The antibody Fv in this study covered a mostly helical surface, edged by a strand and short loops, on a plasmid stabilization system protein from Candidatus Gottesmanbacteria. All structures and outcomes here were predicted by computation, and none was measured experimentally.

Target: MFRIVLRNNAKKFLQKLSRDQYLRFSTALHKLSVDPTGGDVKKLRGDLPGAYRLRVGKWRVLFIRKDDERCIDIITIEKRGDIY

Starting Fv: VH: QVQLVQSGAEVKKPGASVKVSCKASGYTFIEYEYSWVRQAPGQGIEWMGWITDLLSRSNYAQKVQGRVTMTTDRSTSTAYMDLRSLRSDDTAVYYCARSRVIPDPDSDDLSGLNVWGQGTTVTVSS VL: DVVMTQSPLSLPVTLGQPASISCRSSQSLVNSYGTIQLNWFQQRPGQSPRRLIYKVSNRSSGVPDRFSGSGSGTDFTLKISRVEAEDVGFYYCMQSVNHPFTFGGGTKVEIK

The two are predicted to dock like this:
Amino acid sequence: MFRIVLRNNAKKFLQKLSRDQYLRFSTALHKLSVDPTGGDVKKLRGDLPGAYRLRVGKWRVLFIRKDDERCIDIITIEKRGDIY
Amino acid sequence: QVQLVQSGAEVKKPGASVKVSCKASGYTFIEYEYSWVRQAPGQGIEWMGWITDLLSRSNYAQKVQGRVTMTTDRSTSTAYMDLRSLRSDDTAVYYCARSRVIPDPDSDDLSGLNVWGQGTTVTVSS
Amino acid sequence: DVVMTQSPLSLPVTLGQPASISCRSSQSLVNSYGTIQLNWFQQRPGQSPRRLIYKVSNRSSGVPDRFSGSGSGTDFTLKISRVEAEDVGFYYCMQSVNHPFTFGGGTKVEIK
Repeated sequence: MFRIVLRNNAKKFLQKLSRDQYLRFSTALHKLSVDPTGGDVKKLRGDLPGAYRLRVGKWRVLFIRKDDERCIDIITIEKRGDIY
Repeated sequence: QVQLVQSGAEVKKPGASVKVSCKASGYTFIEYEYSWVRQAPGQGIEWMGWITDLLSRSNYAQKVQGRVTMTTDRSTSTAYMDLRSLRSDDTAVYYCARSRVIPDPDSDDLSGLNVWGQGTTVTVSS
Repeated sequence: DVVMTQSPLSLPVTLGQPASISCRSSQSLVNSYGTIQLNWFQQRPGQSPRRLIYKVSNRSSGVPDRFSGSGSGTDFTLKISRVEAEDVGFYYCMQSVNHPFTFGGGTKVEIK
């Protein structure tokens, strides 16, 4: 399994969730840790090498995949309408 | 086998602190959240708070907010509850219990508290 | 917080007779998946609580079929069809719709 590491913005987001939403993200992040290509995952083009996004409902989870360290570094979670 | 084993009984004076451990075995530690409750002699069950390692999330009951810290150690599959500034009315049996936070292919049981520790008696007396 | 109200507080019963415990919630216990998150726990003297029933009516593994749960809306019932001596103890309802999980005040079941 890949280790999940949460940056502060992602932690703050997760602290505010209702239990139903918390369970949705718990499920999605666990699936990501087992298979980082699973689910609604897309590689991002830009300045951050190894950056991906995972869609969870109306939200997107931005992460760096570090295969050598077997680590998924969760940068932030934000509404999908913020794509620009 | 699936179990939660808690640390032994504690006798404390007012103003001291206590740290209770809850060691999980027989399952994957990070797939669950861990609740702490307590039960004073002859009283009902009082929820104190909960924590999950996977999501780095914890929440505490208002009555103990500021005096309690809950932590986890995934390398030892152990949850901890640290209660500070003890008073005589903190005398209780303290329990940990787990709740699944990831769907099991064989079960949709996310209703919680399906396995309990054996309890830890904490006595606070002057 | 969701308030859970149990009745009766004390329930003396005769061995072999049925027993019934009521629980009322201050608000809906339906989660966003459409399931009702009402649970029942048994605590025998000197023991940890154990879960008997989850999602209103589902028996946990190893729970005898003399225990059954029912209810709708905000009103729920735990029934024991034929009380046995080992059923003595405290019974609690609990909601798990959202944190904090909250318990009813408990019902003491004892033999007359």

Residues are numbered sequentially along each chain, not by an antibody scheme. Initially, heavy-chain CDR-H2 and CDR-H3 lay across target Y22, S26 and H30, while the light chain met target R19 and D20. Each variant was built on, and compared with, the best design so far, called the template.

## Heavy-chain R57Q

R57, in CDR-H2, packed against target Q15 and Y22 and hydrogen-bonded to the L17 backbone. R57Q was predicted to stabilize the complex greatly and became the template. Glutamine hydrogen-bonded to target Y22 and the K11 backbone, while heavy-chain R100 and light-chain V97 gained backbone bonds to target R19. A shorter, neutral side chain may have settled more easily beside this lysine-rich helix.

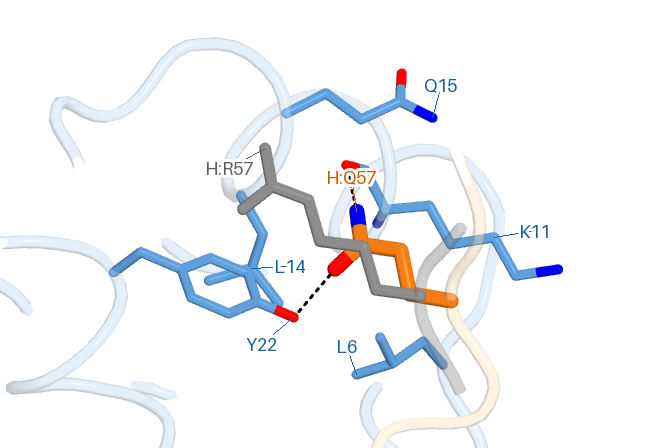
Heavy-chain R57Q near target K11, Q15 and Y22, with the old side chain gray (laid onto the new pose), the new one orange and target residues blue. Throughout, dashed lines are the polar contacts of just the one model drawn; only those that persist from model to model count as bonds in the text.

## Heavy-chain L110Y

L110, in CDR-H3, bonded to target R19 through its backbone. With L110Y, the modelled complex was about as tight, and the template stayed. Tyrosine kept that bond, which needs no particular side chain, and added packing on target L23 without evident benefit.

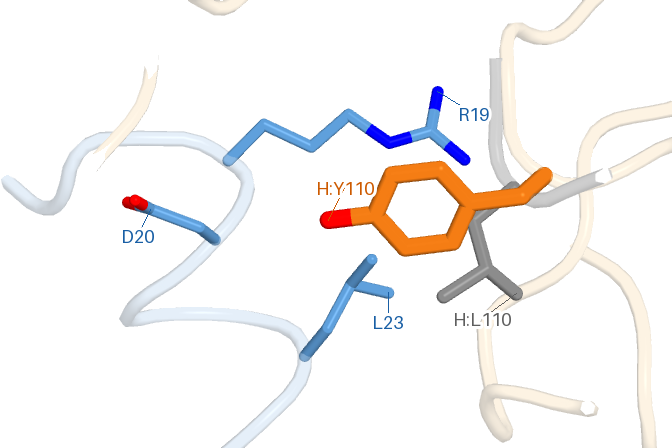
Heavy-chain L110Y near target R19, D20 and L23.

## Heavy-chain L54R and G112H

L54, in CDR-H2, packed against target H30, and G112, in CDR-H3, grazed target R19. Following L54R and G112H, the Fv was expected to bind far less tightly. It could not be placed reliably on the target. Added charge at 54 or bulk at 112 could have been responsible.

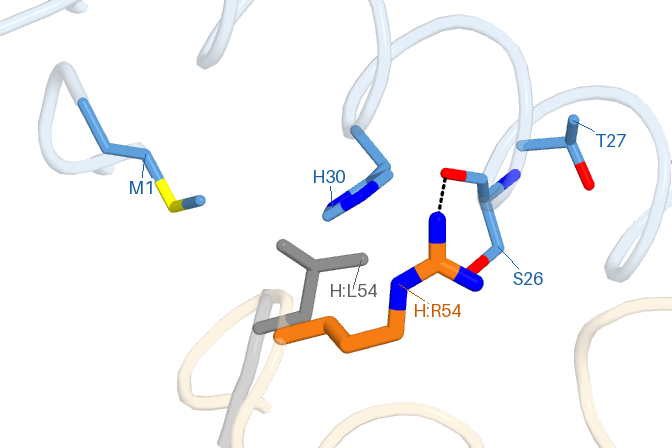
Heavy-chain L54R near target S26, T27 and H30.

## Heavy-chain L55V and light-chain V97D

Heavy-chain L55 rested on target Y22, S26 and L29, and light-chain V97 shared a backbone hydrogen bond with target R19. Together, L55V and V97D were predicted to destabilize the complex severely, leaving its geometry uncertain. Valine might have fallen short of the hydrophobic patch, or aspartate disturbed its loop, but the effects were not separable.

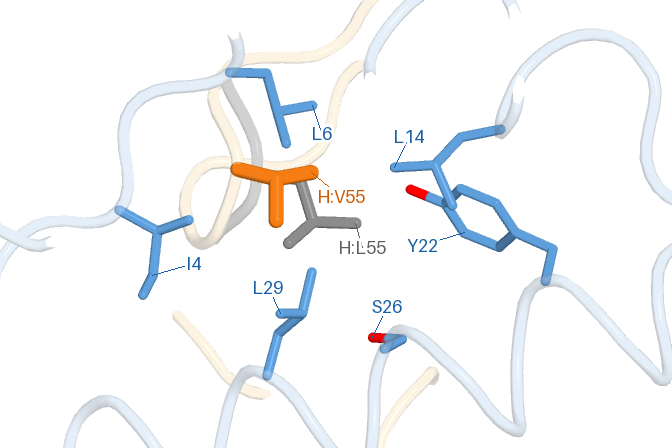
Heavy-chain L55V near target Y22, S26 and L29.

## Heavy-chain V101L

V101, in CDR-H3, made a backbone hydrogen bond to target S26. When V101L was introduced, the computed complex was tighter, and this variant became the template. Leucine packed against target Y22 and S26, and heavy-chain Q57 and I102 also gained packing. Its longer reach probably filled space beside the helix.

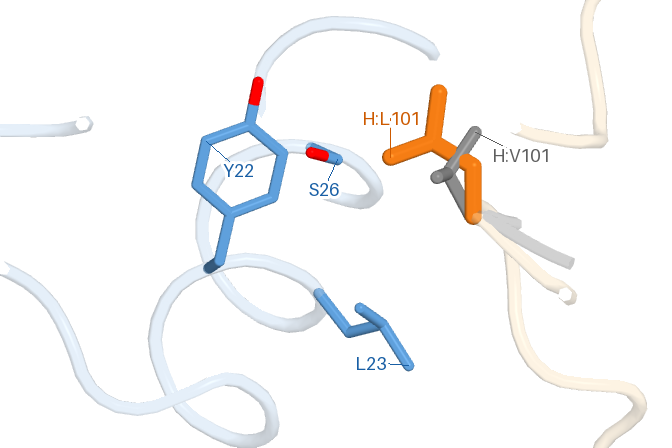
Heavy-chain V101L near target Y22, L23 and S26.

## Heavy-chain L110Y with L101 present

L110 still made its backbone bond to target R19. Following L110Y, the Fv was expected to bind about as tightly as the template, which was retained. The ring again reached target L23, apparently contributing little.

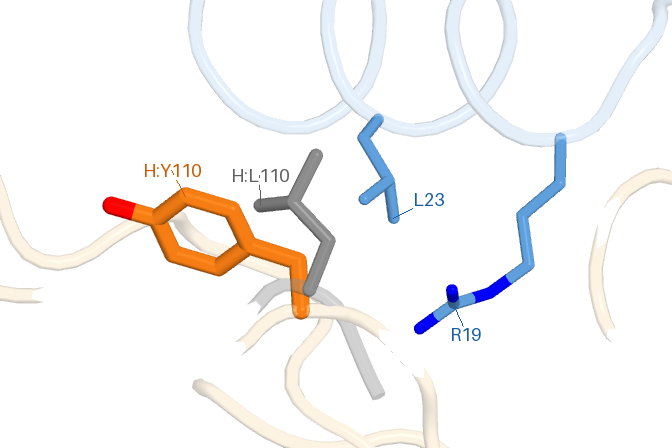
Heavy-chain L110Y near target R19 and L23.

## Heavy-chain G112W

G112 lay at the limit of contact with target R19. G112W was predicted to destabilize the complex greatly, and no dependable binding mode emerged. As with the earlier histidine, a ring had replaced glycine, suggesting that the loop needed glycine's small size or flexibility.

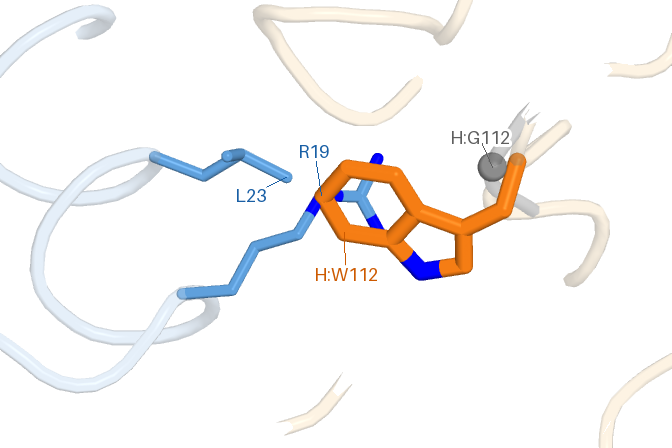
Heavy-chain G112W, laid onto the template's pose, near target R19 and L23.

## Light-chain S96A

S96, in CDR-L3, had only marginal contact with target R19. With S96A, the modelled complex was essentially no different, and the template stood. Alanine was equally peripheral, so the hydroxyl seemed dispensable.

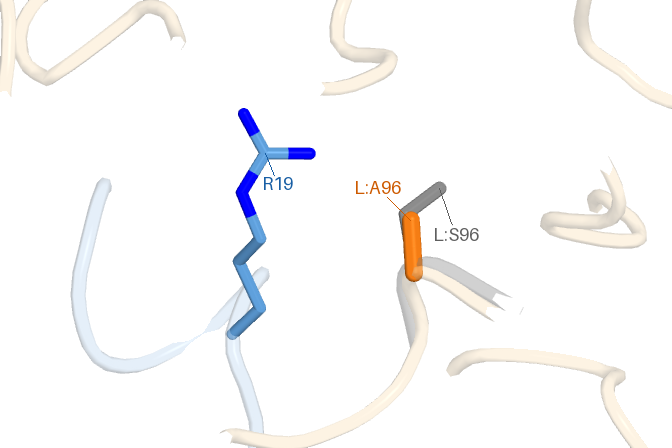
Light-chain S96A near target R19.

## Heavy-chain S99Q

S99, in CDR-H3, also just brushed target R19. Following S99Q, predicted binding was much weaker. Glutamine made no more contact than serine; heavy-chain Q57 lost its packing on target Y22, while T52 gained a hydrogen bond to it. These small shifts did not explain so large a loss.

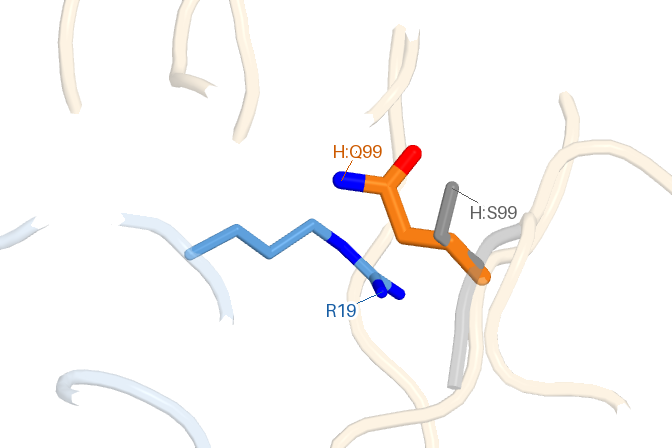
Heavy-chain S99Q near target R19.

## Heavy-chain T52E and L110Y

T52, in CDR-H2, scarcely reached target Y22, and L110 held its backbone bond to target R19. T52E with L110Y was predicted to stabilize the complex, and both entered the template. E52 packed on target Y22 and hydrogen-bonded to it, as heavy-chain Q57 gave up its own bond there. Y110 again met target L23. Since L110Y alone had been neutral, glutamate, a good partner for a tyrosine hydroxyl, was the likelier contributor, though it was never tried alone.

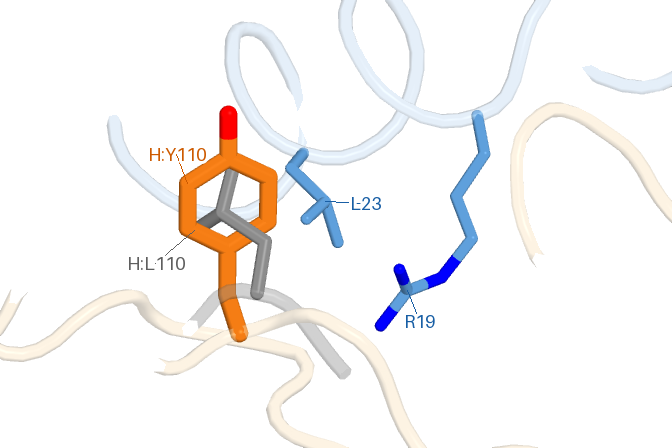
Heavy-chain L110Y, from the double variant, near target R19 and L23.

## Light-chain Y33F

Y33, in CDR-L1, packed against target D20. When Y33F was introduced, the computed complex was about as tight, and the template was kept. Phenylalanine touched target D20 and R24, suggesting that the ring sufficed without its hydroxyl.

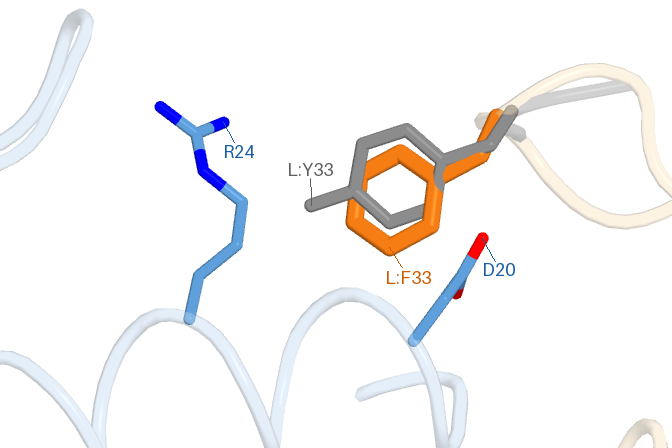
Light-chain Y33F near target D20 and R24.

## Heavy-chain L54Y

L54 now packed against target S26 and H30. Following L54Y, the Fv was expected to bind far less tightly. Tyrosine packed on target L29 and H30 and hydrogen-bonded to their backbones and to S33. However, heavy-chain E52 lost packing on target Y22, as did L55 and I102 on S26. The ring probably gained outlying bonds at the expense of the central fit.

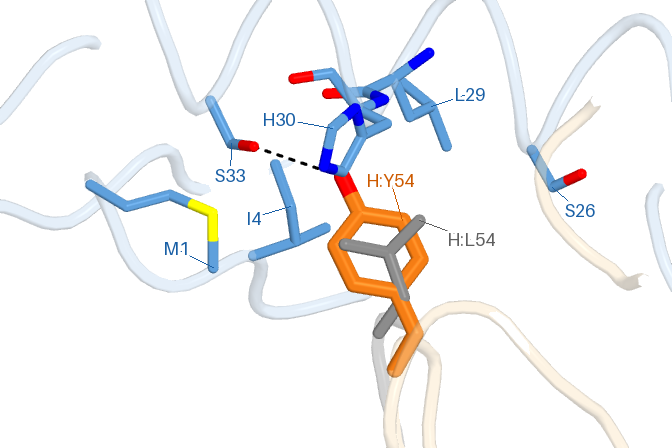
Heavy-chain L54Y near target S26, L29, H30 and S33.

## Heavy-chain L101A

L101 packed on target Y22 and S26 and bonded to S26 through its backbone. L101A was predicted to destabilize the complex greatly. Alanine kept the bond but lost the packing, and heavy-chain I102 also left target S26. Together with the valine comparison, this suggested that leucine's length mattered.

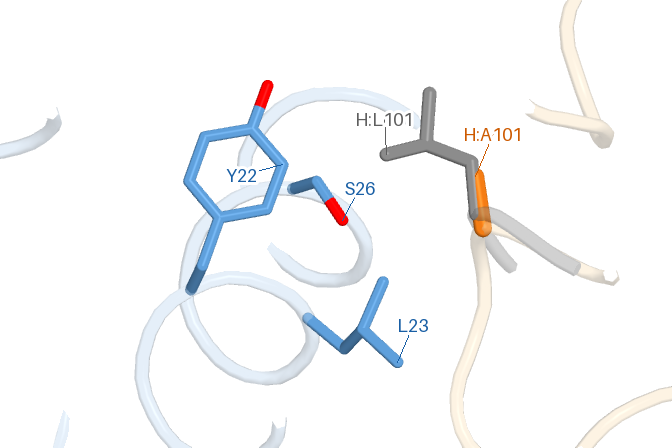
Heavy-chain L101A near target Y22, L23 and S26.

## Heavy-chain I102F

I102, in CDR-H3, lay against target S26 and H30. With I102F, the modelled complex was weaker. Phenylalanine kept both contacts and added target T27, but heavy-chain L101 lost target Y22, and heavy-chain E33 lost its salt bridge to target R19. The ring may have nudged its neighbors out of position.

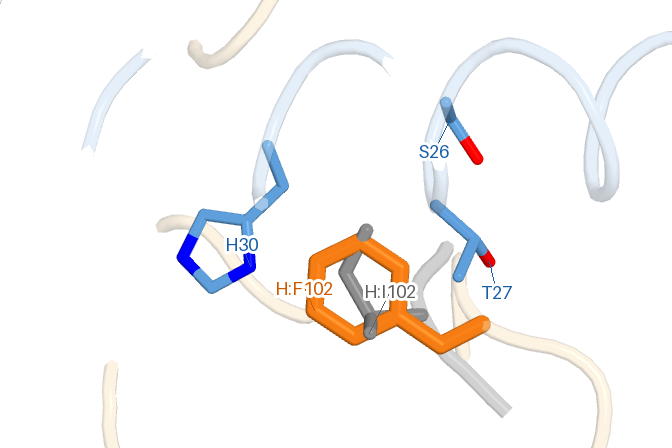
Heavy-chain I102F near target S26, T27 and H30.

## Heavy-chain E52Y and I102N

E52 packed on and hydrogen-bonded to target Y22, while I102 covered target S26 and H30. Following E52Y and I102N, predicted binding was far weaker. Y52 packed on target Y22 and S26 without the hydrogen bond, N102 only skimmed target L23, and heavy-chain L54 and L101 lost S26. Either the missing bond or the lost nonpolar cover could have been the cause.

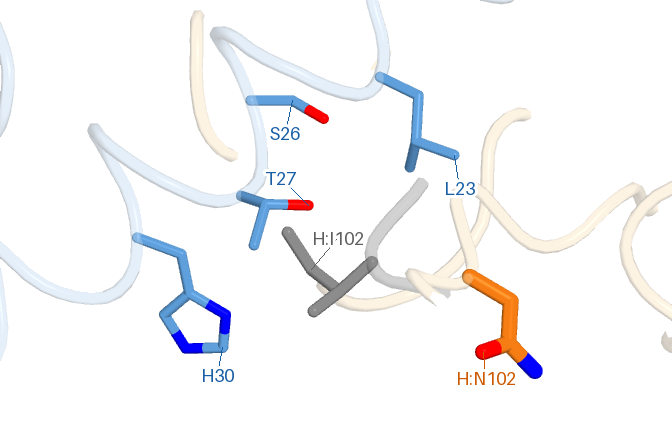
Heavy-chain I102N near target L23, S26, T27 and H30.

## Light-chain N31D

N31, in CDR-L1, packed against target D20. N31D was predicted to leave the complex essentially unchanged and was not adopted. Aspartate kept the packing but brought like charges together, a repulsion that solvent may have screened.

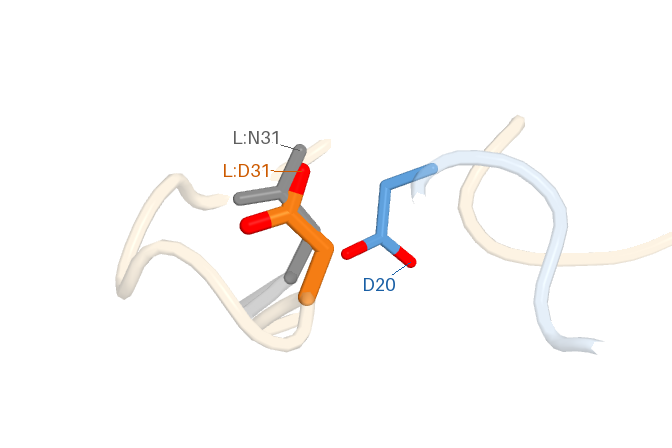
Light-chain N31D near target D20.

## What the predictions favored

The best design carried heavy-chain T52E, R57Q, V101L and L110Y. It had a confidently modelled interface and was predicted to bind far better than the starting Fv.

Final Fv: VH: QVQLVQSGAEVKKPGASVKVSCKASGYTFIEYEYSWVRQAPGQGIEWMGWIEDLLSQSNYAQKVQGRVTMTTDRSTSTAYMDLRSLRSDDTAVYYCARSRLIPDPDSDDYSGLNVWGQGTTVTVSS VL: DVVMTQSPLSLPVTLGQPASISCRSSQSLVNSYGTIQLNWFQQRPGQSPRRLIYKVSNRSSGVPDRFSGSGSGTDFTLKISRVEAEDVGFYYCMQSVNHPFTFGGGTKVEIK

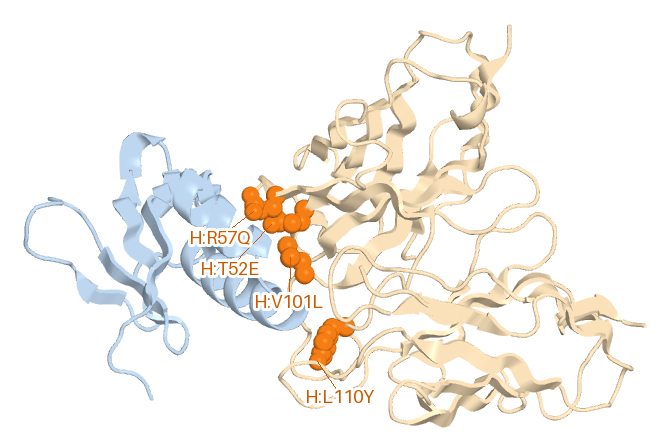
The final complex, with the target pale blue, the Fv pale orange and side chains differing from the start as orange spheres.

The predictions favored close aliphatic packing along target Y22, S26, L29 and H30, supplied by heavy-chain L54, L55, L101 and I102. Around Y22, they preferred glutamine to arginine at heavy-chain 57 and, probably, a hydrogen-bonding glutamate at 52. Target R19 formed a second anchor, held by heavy-chain E33 and backbone bonds from both chains, with light-chain S32 bonding to target D20 and Q21 alongside.

Heavy-chain 110 and light-chain 31, 33 and 96 tolerated the mutations tried. The changes to avoid were all in the heavy chain: aromatic rings at 54 or 102, a shorter side chain at 101, and bulk in place of S99 or G112. Extra contacts at the rim did not make up for a disturbed fit around target Y22 and S26.